The binder covers a largely helical patch on a PIN domain-containing protein from Gammaproteobacteria, where acidic side chains lie among hydrophobic ones and neighboring loops offer backbone groups for hydrogen bonding. This binder is a nanobody with three binding loops, CDR1, CDR2 and CDR3. All structures and effects on binding here come from a computer model's assessment of the interface, not from measurement.

Target sequence: MVLIDTHIAVFLHGRQIRKLSSEVKVMLDNNDIVLPEMARFELQYLNEIGRIAETPANIIQFLYTEIGLTVSKTPMSRLVDEGILLPWTRDPFDRLICADAQVQNIPLITHDQKILDNLPQACR

Starting nanobody: EVQLVESGGGLVQPGGSLRLSCAASGFTFSDSYMSWVRQAPGKGLEWVSYIHDLLGIINYADSVKGRFTISRDNSKNTLYLQMNSLRAEDTASYYCARGHRRRPGSAVWGQGTLVTVSS

Numbering is sequential along each chain and follows no antibody scheme. Every change is in the binder, and each mutant is built from and compared with the reference, the best design so far.

## Mutant 1: H100Y and R102K

In CDR3, H100 makes a backbone-to-backbone hydrogen bond with target T65 and rests against I67 and G68. Binder R102 bonds to the backbone of target N30, touches N31 and forms a salt bridge with D32. How do tyrosine and lysine compare?

Prediction: The mutant ranks lower and cannot be placed reliably on the target. Lysine keeps the charge but may not reproduce arginine's hydrogen bonds, though the bulkier tyrosine could also be responsible.

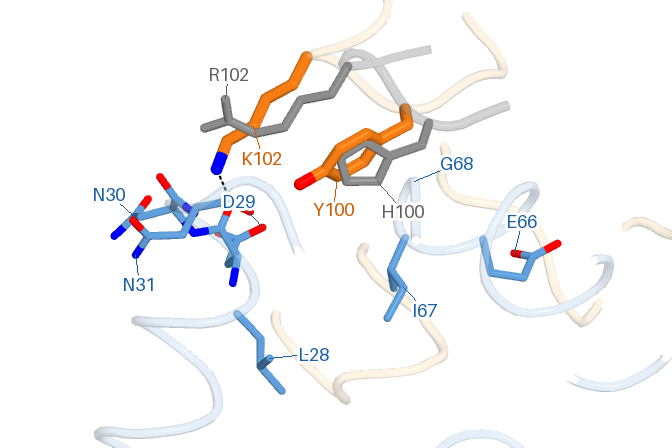
H100Y and R102K near target L28 to N31 and E66 to G68, with old side chains gray, new ones orange and target residues blue. Each close-up shows one of several predicted models, with close polar atoms joined by dashes; the text goes by what most predictions agree on, which may be fewer bonds.

## Mutant 2: H52Q and S106F

CDR2's H52 hydrogen-bonds to target D29 and the E66 backbone and contacts I67. CDR3's S106 lies against target Y64. What happens with glutamine and phenylalanine?

Prediction: Predicted affinity falls sharply. No dependable arrangement emerges, so whether the flexible glutamine or the large phenylalanine is at fault remains open.

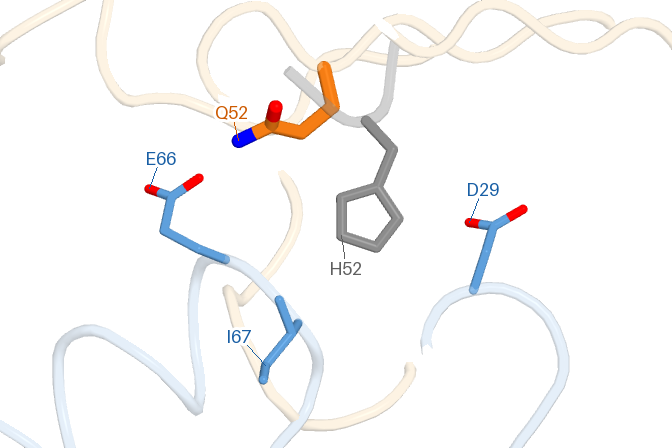
H52Q overlaid on the reference's pose, beside target D29, E66 and I67.

## Mutant 3: Y33L and R103F

Y33 in CDR1 makes a backbone hydrogen bond to target E66. R103 in CDR3 contacts target Y64 and G68, bonding to the latter's backbone. How do two hydrophobic replacements fare?

Prediction: This pair ranks lower, with an uncertain placement. Losing the ring at binder position 33 or the positive charge at 103 might explain it.

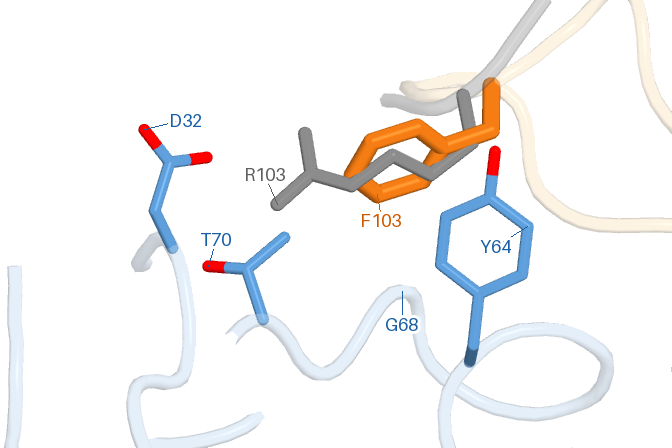
R103F with target D32, Y64, G68 and T70.

## Mutant 4: H52I and R98H

H52 hydrogen-bonds to target D29 and the E66 backbone, while R98 in CDR3 forms a salt bridge with that same glutamate. What do isoleucine and histidine do here?

Prediction: Predicted affinity rises greatly, and this mutant becomes the reference. I52 rests against target D29, and H98 only grazes target T65 and E66. Binder L54 and L55 gain contact with target I67, and binder R102 bonds to the backbone of target D29. The loops may settle better despite the lost polar bonds, but neither change can be credited alone.

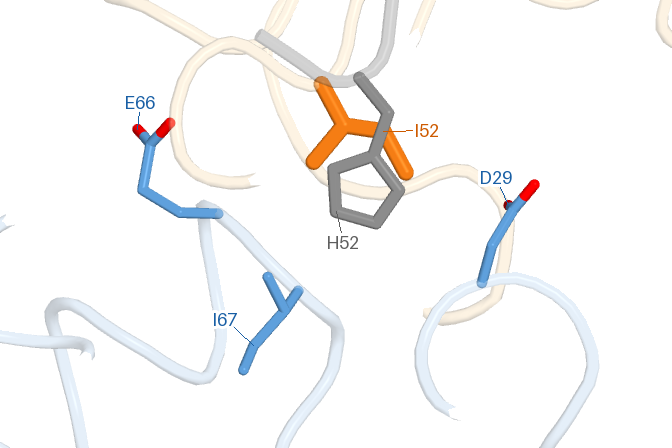
H52I with target D29, E66 and I67.

## Mutant 5: L54Y and L55D

In CDR2, L54 nestles among target L12, R15, F62 and I67, and binder L55 meets target L28 and I67. What follows from tyrosine and aspartate?

Prediction: The design ranks far lower and has no trustworthy bound structure. Aspartate plausibly suits this spot poorly, since it brings negative charge to a hydrophobic patch beside target D29. Tyrosine may add crowding.

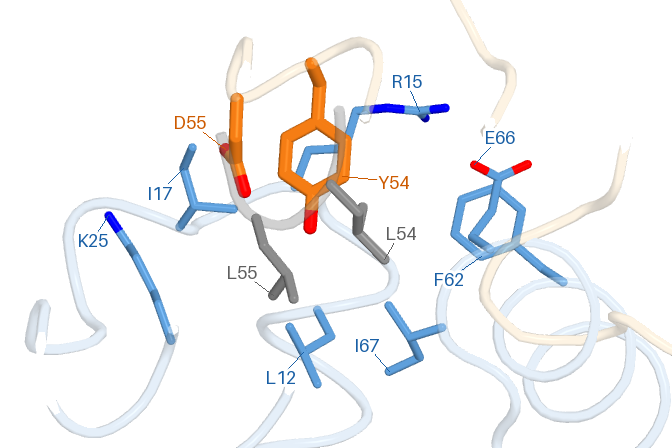
L54Y and L55D overlaid on the reference's pose, near target L12, R15, F62 and I67.

## Mutant 6: G56S and R103Y

CDR2's G56 brushes target I17. R103 now forms a salt bridge with target D32 alongside its Y64 and G68 contacts. Which way do serine and tyrosine move the design?

Prediction: It ranks lower. S56 still only brushes target I17. Y103 keeps the contacts with target Y64 and G68 but loses the salt bridge, and binder R102 loses its bonds to the backbone of target D29 and N31. The missing charge may loosen CDR3.

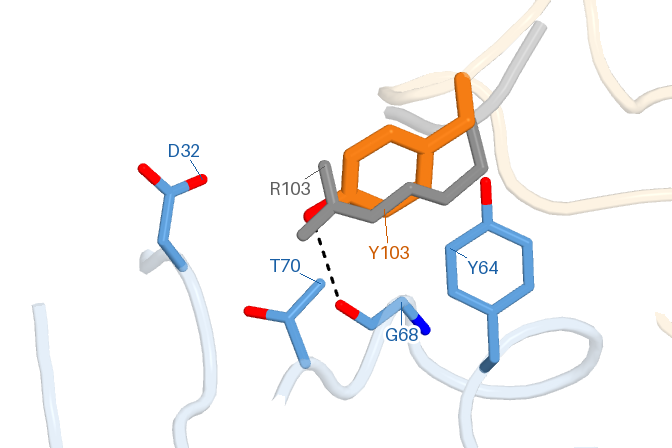
R103Y with target D32, Y64, G68 and T70.

## Mutant 7: Y50W and G56N

Y50 in CDR2 both leans on and hydrogen-bonds to target D29, while G56 scarcely reaches target I17. What is the effect of tryptophan and asparagine?

Prediction: Predicted affinity falls. W50 keeps the hydrogen bond but loses the packing, and N56 settles against target I17. Binder R102 again loses its bonds to the backbone of target D29 and N31. Both this mutant and the previous one replace G56, hinting that glycine's flexibility matters, though neither isolates it.

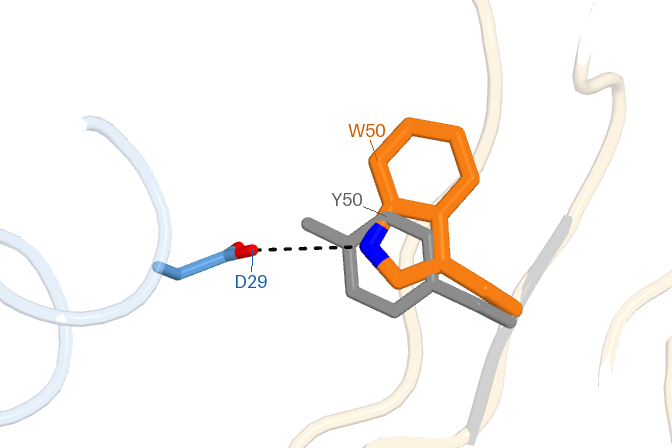
Y50W beside target D29.

## Mutant 8: D53V and R101H

D53 in CDR2 makes only glancing contact with target I17. R101 in CDR3 forms a salt bridge with target D29 and bonds to its backbone. Where do valine and histidine leave the design?

Prediction: It ranks higher, and both changes carry forward. V53 remains marginal, H101 has no consistent target contact, and binder L54 loses touch with target L12. The contacts do not explain the gain.

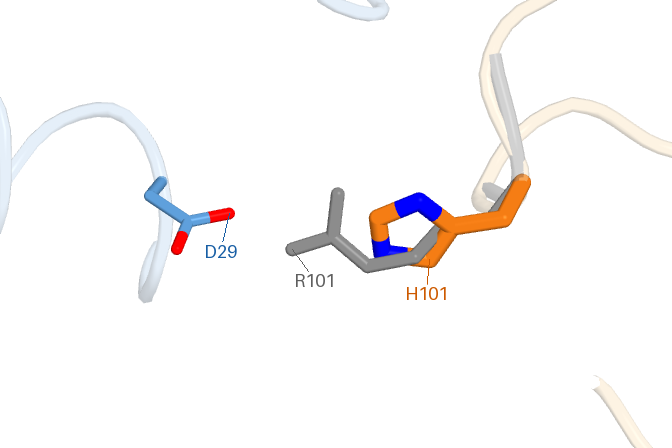
R101H beside target D29.

## Mutant 9: I57L and G99P

CDR2's I57 lies against target K25 and D29, and CDR3's G99 skims target T65. What comes of leucine and proline?

Prediction: A steep fall in predicted affinity follows, with no reliable docking arrangement. Proline restricts the backbone and may distort CDR3, a likelier cause than the conservative leucine swap.

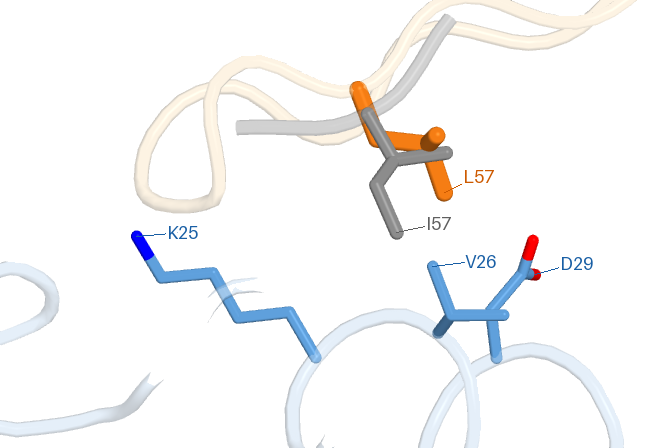
I57L overlaid on the reference's pose, near target K25, V26 and D29.

## Mutant 10: I52F and H98T

In the current reference, I52 lightly touches target D29, E66 and I67, and H98 rests on target T65. How do phenylalanine and threonine perform?

Prediction: The mutant ranks far lower, and its position on the target is unclear. The phenyl ring may be too large for the space, or threonine too short to replace histidine's contact.

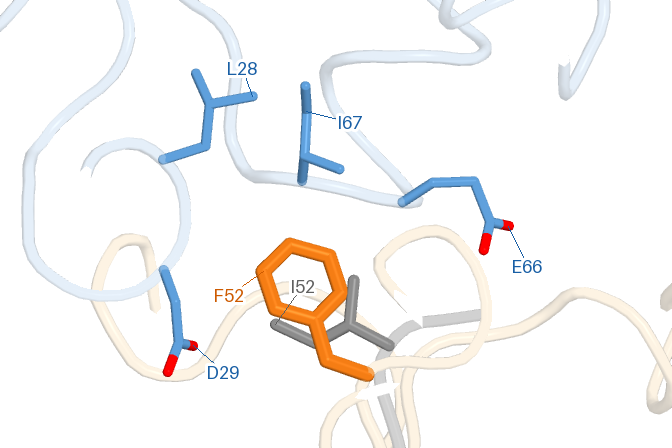
I52F with target L28, D29, E66 and I67.

## Mutant 11: L55Y and G56F

L55 sits against target L28, D29 and I67, and G56 just reaches target I17. What do adjacent aromatic rings do?

Prediction: Predicted affinity falls a long way. The modelled complex is too uncertain to assign contacts, but the added bulk could keep CDR2 from seating on the hydrophobic patch.

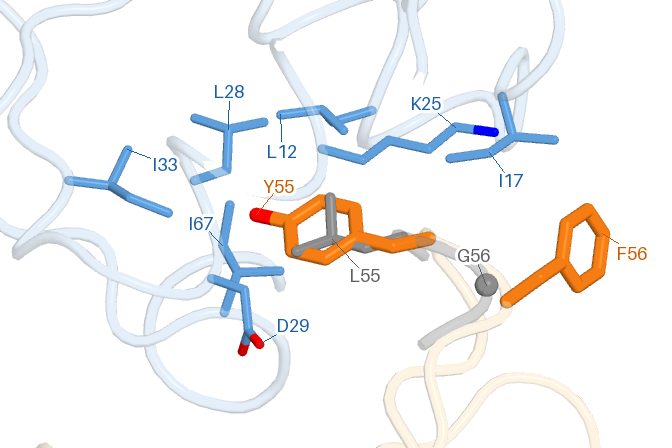
L55Y and G56F near target I17, L28, D29 and I67.

## Mutant 12: H98R and R102Y

H98 contacts target T65. R102 bonds to the backbone of target D29 and N30 and touches N31. What happens when arginine returns to position 98 and tyrosine takes 102?

Prediction: The result ranks far lower. R98 regains the salt bridge with target E66, but Y102 finds no stable partner. Binder H100 loses its backbone bond with target T65 and its contact with E66, and binder R103 leaves target Y64. The restored salt bridge apparently cannot offset this wider loosening of CDR3.

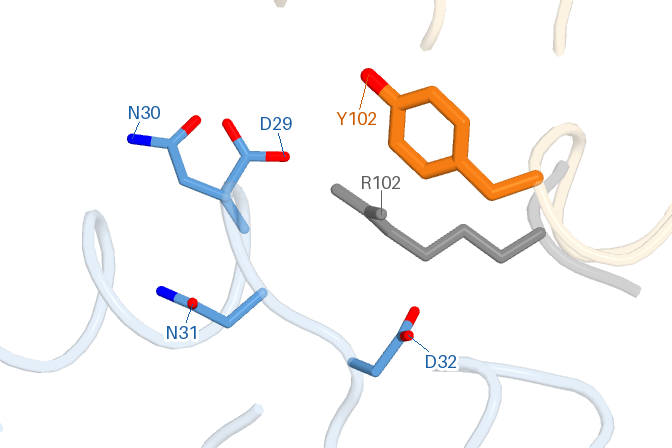
R102Y with target D29, N30, N31 and D32.

## Mutant 13: L55F and I57R

L55 meets target L28, D29 and I67, while I57 meets target K25 and D29. How does the design respond to phenylalanine and arginine?

Prediction: Its predicted affinity falls heavily, and no convincing complex forms. Like tyrosine earlier, phenylalanine may crowd position 55. Arginine could also be repelled by target K25.

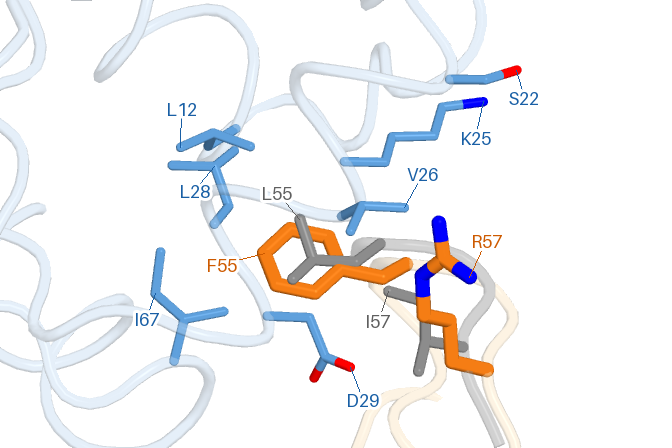
L55F and I57R near target K25, L28, D29 and I67.

## Mutant 14: Y50R and I52H

Y50 hydrogen-bonds to and rests on target D29, and I52 grazes target D29, E66 and I67. What results from arginine and the original histidine?

Prediction: This combination ranks far lower, without a credible placement. Although arginine could in principle pair with target D29, the shapes of tyrosine and isoleucine may matter more than added charge.

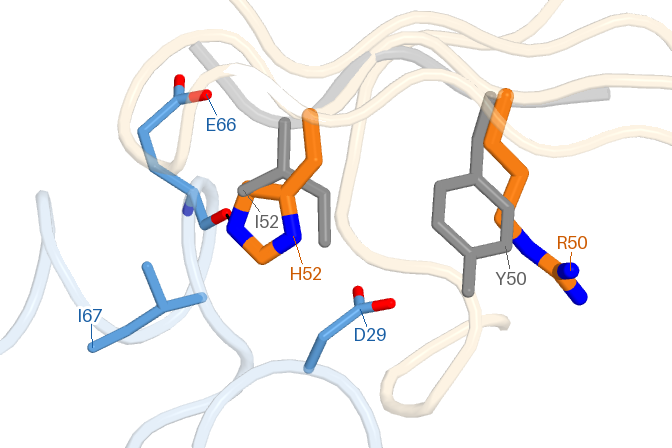
I52H and Y50R with target D29, E66 and I67.

## Mutant 15: Y33F and I57L

Y33 lies against target E66 and makes a backbone hydrogen bond to it. I57 contacts target K25 and D29. What do phenylalanine and leucine bring?

Prediction: Predicted affinity rises, making this the reference. Both new residues keep their predecessors' contacts, while binder I52 gains packing against target I67 and binder L55 loses it. A subtle adjustment of fit may be responsible, with neither change isolated. Since I57L is tolerated here, G99P looks the likelier problem in mutant 9.

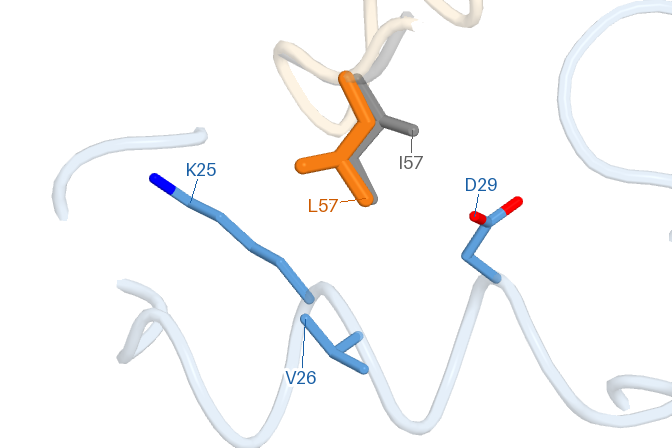
I57L with target K25, V26 and D29.

## The resulting design

Mutant 15 is the best overall and ranks far higher than the start. It carries Y33F, H52I, D53V, I57L, R98H and R101H.

Final nanobody: EVQLVESGGGLVQPGGSLRLSCAASGFTFSDSFMSWVRQAPGKGLEWVSYIIVLLGLINYADSVKGRFTISRDNSKNTLYLQMNSLRAEDTASYYCAHGHHRRPGSAVWGQGTLVTVSS

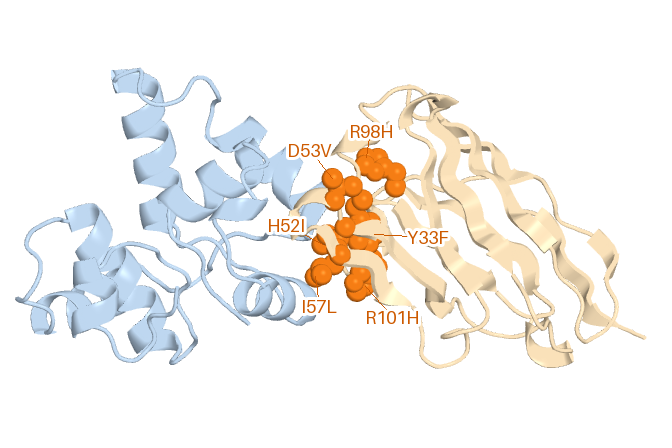
The whole final complex, with the target pale blue, the binder pale orange and side chains that differ from the start as orange spheres.

## What this target wants

The predictions favor medium-sized aliphatic side chains in CDR2. Binder I52, L54, L55 and L57 together cover target K25, L28, D29, F62 and I67, while binder Y50 and N59 supply hydrogen bonds to target D29. In CDR1, acidic D31 pairs with target R15, and position 33 offers a ring to target E66 without needing a hydroxyl.

In CDR3, the favored design grips the target's backbone. H100 bonds to target T65, R102 to target D29 through N31, and R103 to target G68 while also pairing with D32. Arginine appears best suited to binder positions 102 and 103, whereas the salt bridges from 98 and 101 seem dispensable, since higher-ranking designs carry histidine there.

The predictions argue against aromatic bulk or negative charge at binder position 55, replacing Y50 or G56, proline at 99, and removing R102 or R103. Because the changes come in pairs, each of these single-position preferences remains an inference.